Student: The surface this nanobody covers is a patch of strands and loops on an oxidoreductase from Streptomycetaceae.

The target is: MDHVACRGGENFLKVWSHSGGRDSVDCYANRGRTNFGGWWVDRISTGNNDLIYYDENGDSVKIERWHDITFPNRPPKVSTIEIL

The starting binder is: QVQLVESGGGSVQAGGSLRLSCAASGKTSSIKQVGWFRQAPGKEREGVAALLIKYDITYYADSVKGRFTVSLDNAKNTVYLQMNSLKPEDTALYYCAAGIDGNTLSRYEESYDYWGQGTQVTVSA

In silico complex, binder last:
């Protein structure tokens, strides 16, 4: 699983998140898993990737490719992400 | 086994509203995801809304965002699709679907195990 530049990548997994008053947008490609650091996730665009994310309680949610999901009220606090 | 029965379809003029219902029966505690799909004549069936029940996470197709709302009444085992600001392009046979697979949110019909027979929505100009 690769952390990649977001420029030009409609197929990338794209994650909008925040922590401590900071915002971040991160893009990922290729199968694998990585720590996400417990940031609050505001939006996910999966692109051409099937995603599993894990919250800090160990619960998981799968979001399949070509979804764009916004979490306006109850953003999950995400510990780990995985592209299947 | 799970059975799904849609109701609430009908004819309405553009700009109008309808509320579809999907009553679930049988082993309803096994349902993890519910979805609404539609099929217009000559088109492929498409996912318009989905709800992952445990986490109250929703998906909406771009064509219906801001106009349609999916909700659940757990006490009645009934899923609703509130459709506002209806357009002629929303004319279709609407299906309710249920998935029993884990914690998956999906717009794709392959992720759904049980289907209703559909209810017709017709929106005239």

How do they meet?

Tutor: With each chain numbered sequentially, the binder's CDR3 runs along target K62 to H67, pairing backbones with K62, while CDR2 rests against target V61, H67, I69 and F71. Every structure and outcome here is a model's prediction, not an experimental finding.

Student: Binder L52 lies against target V61. What verdict would you give L52F?

Tutor: Unfavourable; predicted binding goes down from the start. No reliable pose emerges, but a rigid ring may fit poorly where leucine sits.

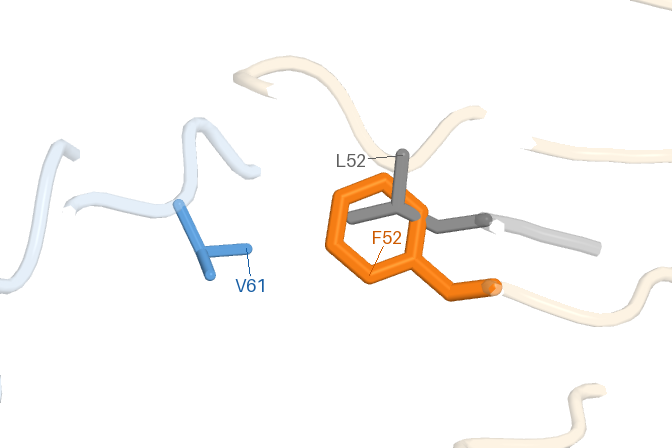
Binder mutation L52F beside target V61, with the old side chain gray, the new one orange and target residues blue. Throughout, dashed lines are the polar contacts of just the one model drawn; the discussion ignores those that don't recur across predictions.

Student: Binder S106 hydrogen-bonds to target E64, and R107 to target H67 and the W66 backbone. What is the impact of S106I/R107Y?

Tutor: Predicted binding strength falls sharply, and the placement is uncertain. Isoleucine has no hydroxyl for E64 and tyrosine lacks arginine's guanidinium group, so either could be responsible.

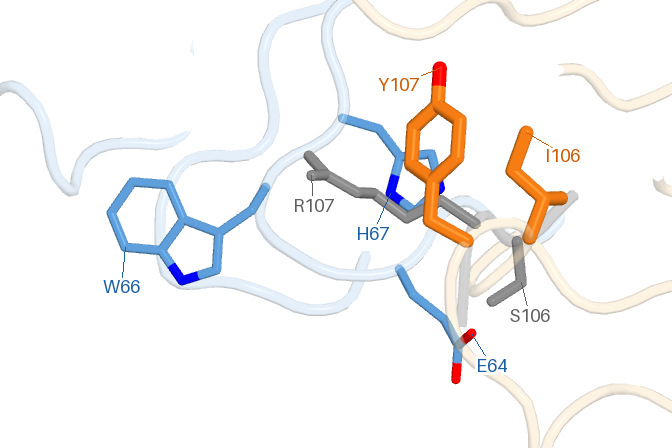
S106I/R107Y laid onto the earlier pose, with target E64, W66 and H67.

Student: Next to R107, binder Y108 touches target E64 and H67 and hydrogen-bonds to the R65 backbone. Is R107I/Y108S better or worse?

Tutor: Worse, by prediction, with no dependable pose. Both replacements probably fall short of the target loop's backbone.

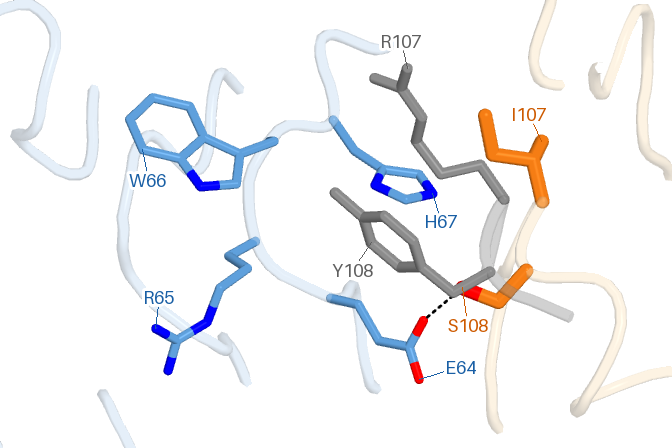
R107I/Y108S near target E64, R65, W66 and H67.

Student: Binder D56 has no steady contact, while T104 meets target K62 and E64. Your verdict on D56W/T104Y?

Tutor: Unfavourable; computed binding drops. The binder's position is unresolved, so crowding by either aromatic ring is only a guess.

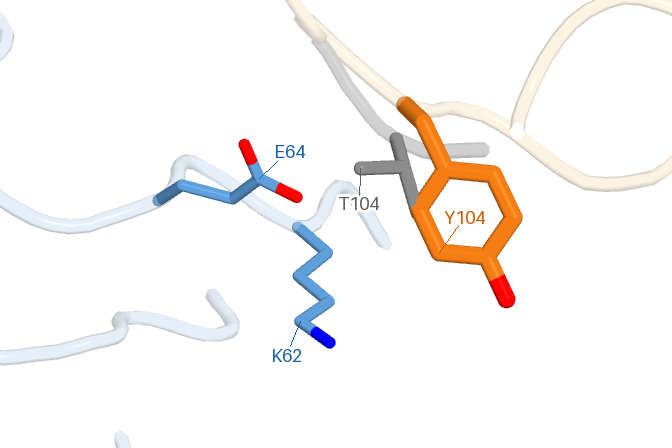
T104Y beside target K62 and E64.

Student: Binder Y55 touches target V61. L105 pairs backbones with target K62 and leans on I69. What does Y55H/L105R do?

Tutor: Expected binding strength decreases, without a trustworthy pose. Arginine may put a charge against nonpolar I69, and histidine offers V61 a smaller, more polar ring.

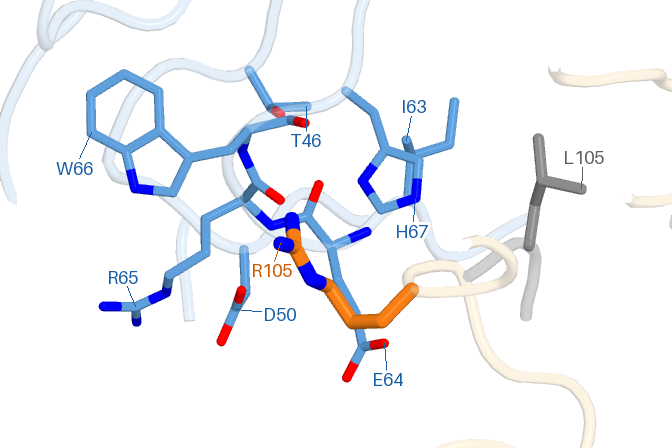
L105R laid onto the earlier pose, with target residues including I63, E64 and H67.

Student: Binder Y59 rests against target H67 and I69. Better or worse with Y59W?

Tutor: Better in the prediction, so this becomes the current lead. Tryptophan keeps the same partners, and its broader ring probably covers them more fully. The gain comes despite binder S111 losing its hydrogen bond to target E64.

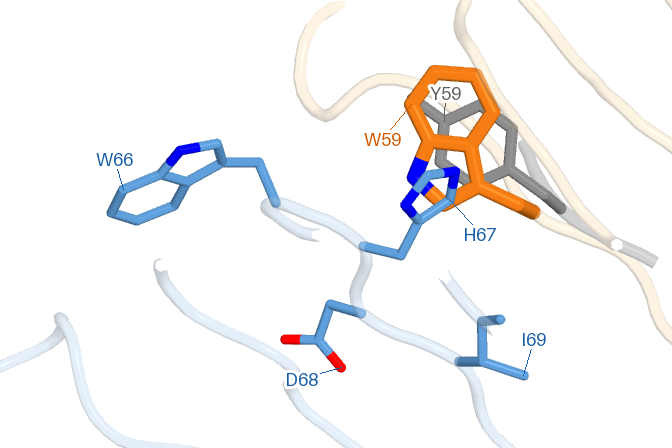
Y59W with target W66, H67, D68 and I69.

Student: Binder W59 now covers that spot, and D56 just grazes target R74. How would you judge D56F/W59K?

Tutor: Very unfavourable; predicted binding falls far below the current lead, and no pose is convincing. A flexible, charged lysine seems a poor substitute for the ring, though D56F may contribute.

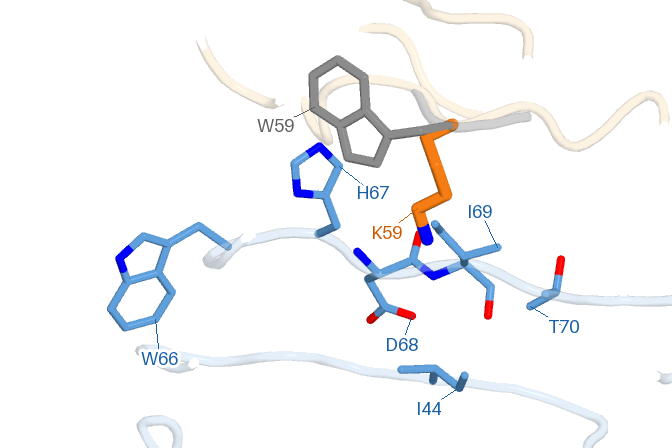
W59K laid onto the earlier pose, with target residues including H67 and I69.

Student: Binder N103 pairs backbones with target K62, and Y108 holds target E64, R65 and H67. What is the effect of N103R/Y108L?

Tutor: Modelled binding strength decreases greatly, leaving the arrangement unclear. Leucine cannot make tyrosine's hydrogen bond, and arginine near target K62 might be repelled.

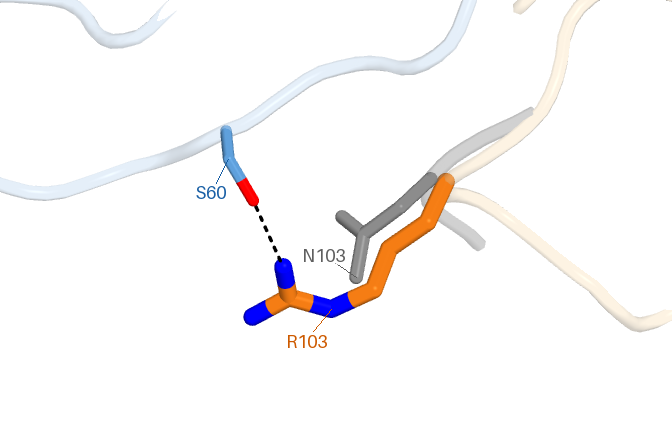
N103R near target S60.

Student: Binder S111 only brushes target E64, while W59 lies over target H67 and I69. Where does W59S/S111H leave us?

Tutor: Much worse off, the prediction says, with no settled pose. Serine would leave those residues largely uncovered, but histidine's share of the loss is unknown.

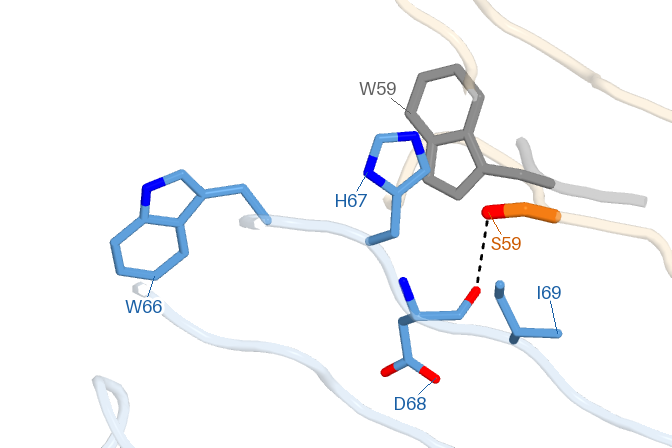
W59S with target W66, H67, D68 and I69.

Student: In the current lead, binder Y55 touches target V61 and T104 touches target K62. What is the verdict on Y55W/T104I?

Tutor: Favourable; predicted binding goes up, and both mutations carry forward. W55 spans target D59 and V61, and its backbone hydrogen-bonds to target R74. I104 meets K62 and E64, plausibly along their nonpolar stems. Binder K54 gains a salt bridge with target D59, and S111 regains its bond to E64. This variant alone cannot divide the credit.

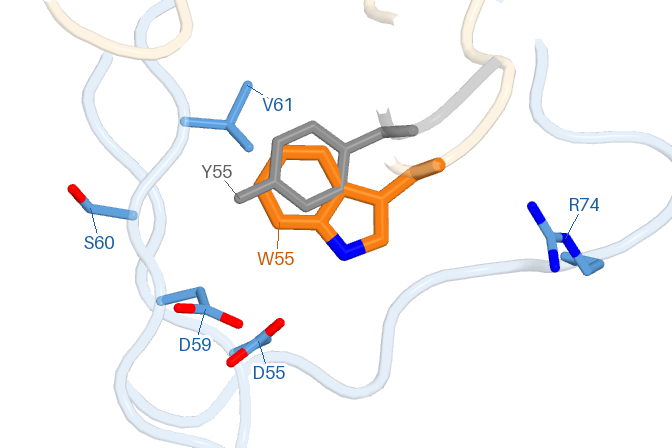
Y55W with target D55, D59, S60, V61 and R74.

Student: Binder R107 and Y108 hydrogen-bond to the backbone of target W66 and R65, respectively. What impact does R107Y/Y108F have?

Tutor: Computed binding strength decreases steeply. The new rings still touch the target, Y107 at W66 and H67, F108 at E64 and R65. The binder's backbone keeps its bond to H67, and L105 even gains a backbone bond with E64. But the side-chain bonds to the loop's backbone vanish, suggesting that contact alone cannot replace them.

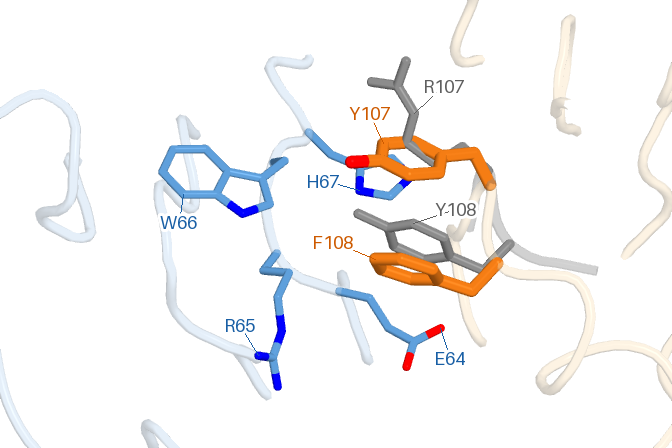
R107Y/Y108F against target E64, R65, W66 and H67.

Student: Binder I57 touches target F71, and L105 sits against target I69 while pairing with K62. Does I57Y/L105W come out ahead or behind?

Tutor: Far behind in predicted binding, with the docking in doubt. Either ring may be too bulky, and tryptophan could push the paired backbones apart.

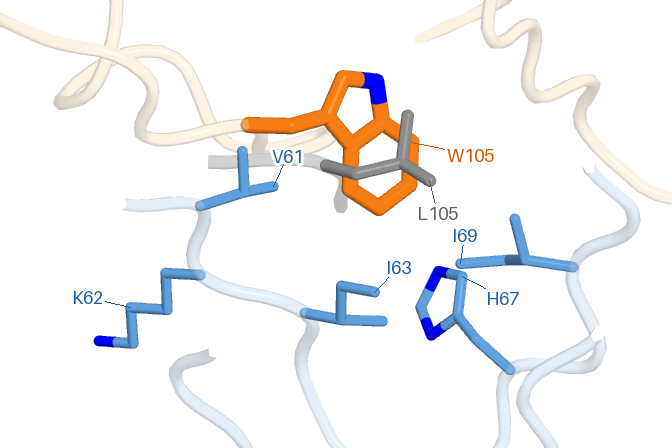
L105W among target V61, K62, I63, H67 and I69.

Student: Binder D56 skims target R74, and S106 hydrogen-bonds to target E64. How do you rate D56G/S106T?

Tutor: Favourable; expected binding rises, making this the current lead. Threonine keeps the hydrogen bond and also nestles against E64, probably through its extra methyl. Binder L105 gains a backbone bond with E64, while S111 loses its bond there. G56 has no steady contact but might ease the CDR2 turn, so either mutation could be helping.

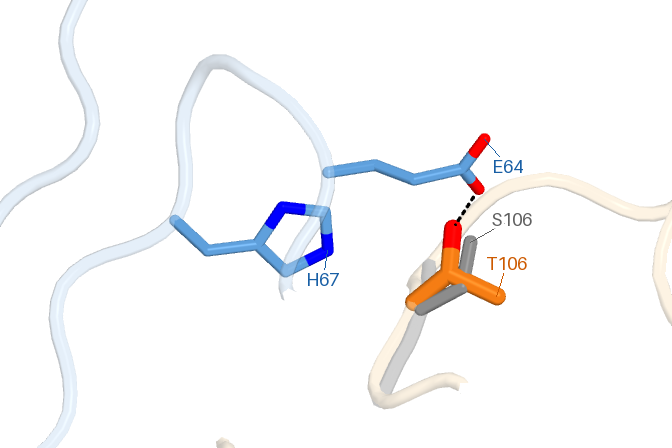
S106T beside target E64 and H67.

Student: Binder L52 meets target V61, and I104 meets target K62 and E64. What follows from L52P/I104P?

Tutor: Predicted binding strength plunges, and no credible pose remains. Proline restricts the backbone and lacks an amide hydrogen, so it could distort CDR2 or the paired stretch of CDR3.

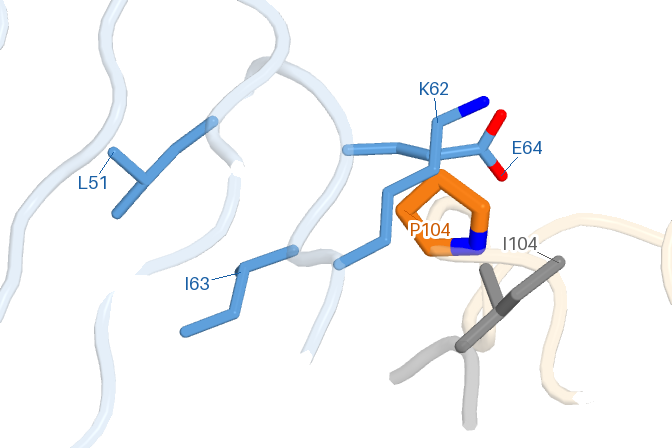
I104P laid onto the earlier pose, with target L51, K62, I63 and E64.

Student: Binder L105 pairs backbones with target K62 and E64 and touches I69. Is L105I better or worse?

Tutor: Neither; predicted binding looks about equal, so the current lead stays. Isoleucine keeps those contacts and adds target V61 and I63, and binder S111 bonds to E64 again. A longer contact list need not mean a better design.

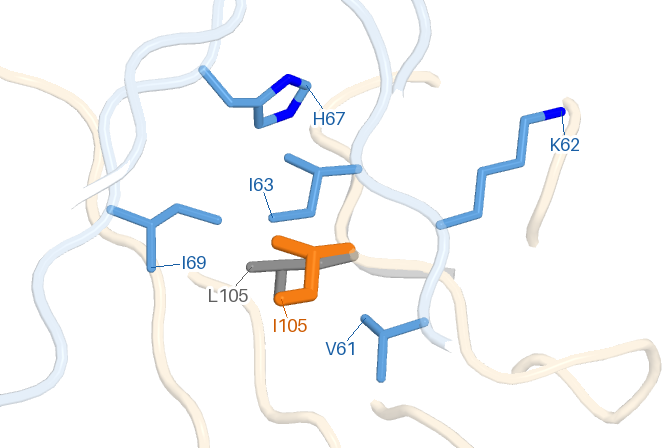
L105I among target V61, K62, I63, H67 and I69.

Student: Binder W55 lies across target D59 and V61. What verdict does the reversion W55Y get?

Tutor: Unfavourable; modelled binding goes down. Tyrosine touches the same residues and binder L105 picks up target I63, but the salt bridge from binder K54 to target D59 disappears. This isolates a benefit of tryptophan, whose larger ring may help position that pair.

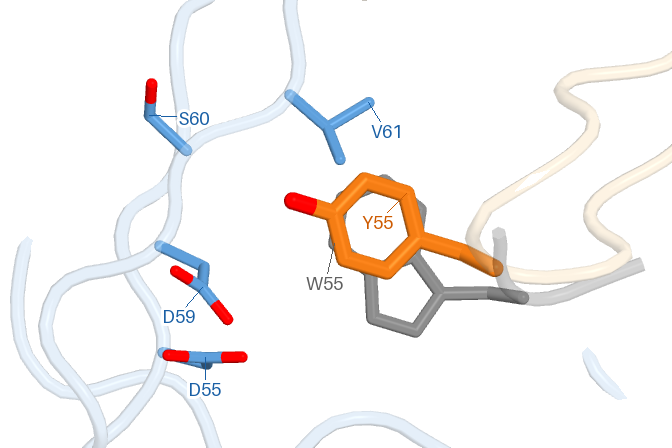
W55Y with target D55, D59, S60 and V61.

Student: Binder W59 covers target H67 and I69, and T106 both touches and hydrogen-bonds to target E64. What is the impact of W59Y/T106S?

Tutor: Predicted binding strength decreases, so W59 and T106 stay. Tyrosine keeps the same partners, while serine retains only the hydrogen bond. Binder L105 loses its backbone bond with E64, although R107 gains contact with target W66 and S111 bonds to E64. The loss fits the earlier benefit of W59, leaving threonine's own contribution unresolved.

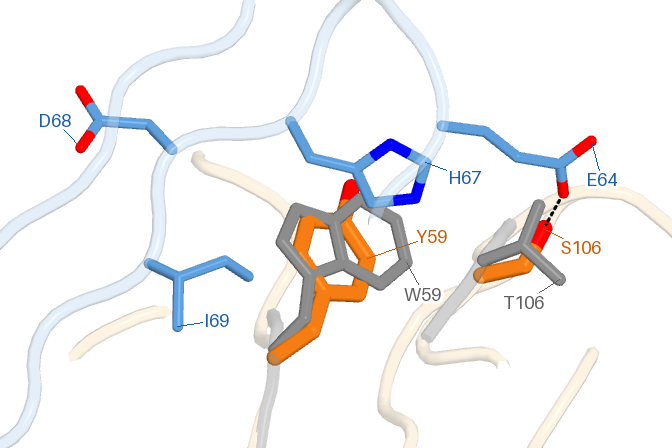
W59Y/T106S with target E64, H67, D68 and I69.

Student: Binder Q33, in CDR1, has no steady target contact, and L105 still meets target K62, E64 and I69. Better or worse with Q33S/L105I?

Tutor: Better, as predicted binding goes, and both are kept. I105 preserves the backbone pairing and touches target I63 and I69, and binder S111 bonds to E64. Since L105I alone is neutral, the gain seems to need Q33S, by itself or in combination. S33 has no steady contact either, so the contacts don't explain why.

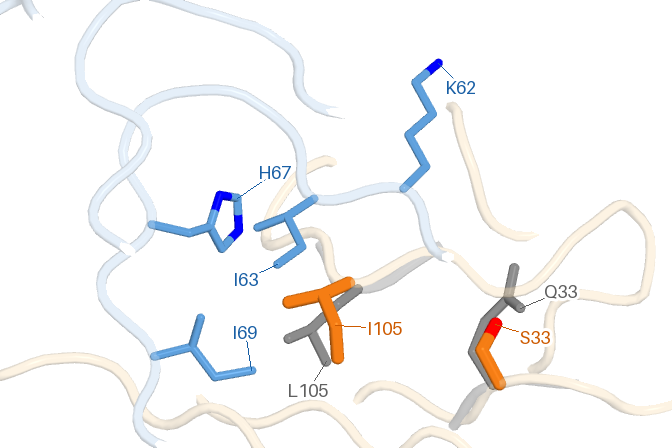
Q33S/L105I, with target K62, I63, H67 and I69.

Student: Which design is best overall?

Tutor: That one, carrying Q33S/Y55W/D56G/Y59W/T104I/L105I/S106T. It is predicted to bind far better than the start, with a confidently modelled interface.

Its sequence is: QVQLVESGGGSVQAGGSLRLSCAASGKTSSIKSVGWFRQAPGKEREGVAALLIKWGITWYADSVKGRFTVSLDNAKNTVYLQMNSLKPEDTALYYCAAGIDGNIITRYEESYDYWGQGTQVTVSA

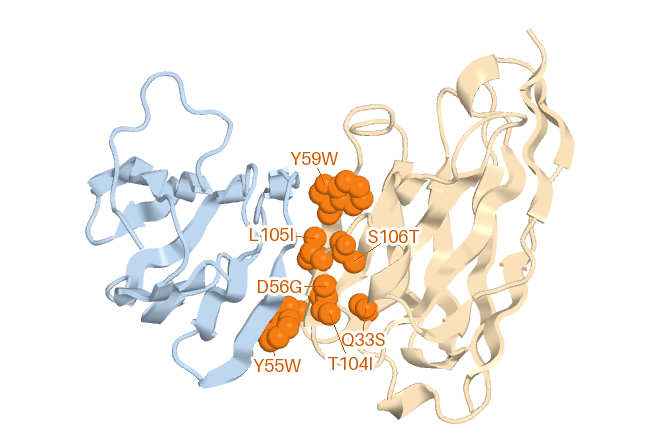
The final complex, with the target pale blue, the binder pale orange and side chains that differ from the start as orange spheres.

Student: So what does this target want from a binder?

Tutor: The predictions favor a CDR3 whose backbone, at binder 103 and 105, pairs with target K62 and E64. The best design has isoleucine at 104, a medium aliphatic side chain at 105 facing target I63 and I69, and a small hydroxyl-bearing one at 106 for E64. Binder R107 and Y108 reach the backbone of the target's R65–W66 loop, and every variant replacing either fares worse, though neither is changed alone.

In CDR2, they favor tryptophan at binder 55, over target D59 and V61 with K54 supplying a salt bridge, and at binder 59, over target H67 and I69. Binder L52 and I57 offer aliphatic contact to target V61 and F71. Small residues at binder 33 and 56 accompany gains without steady contact.

They disfavor phenylalanine at binder 52. Less certainly, because these mutations come in pairs, they argue against proline at 52 or 104, aromatic rings at 56, 57, 104 or 105, arginine at 103 or 105, and giving up the ring at 59.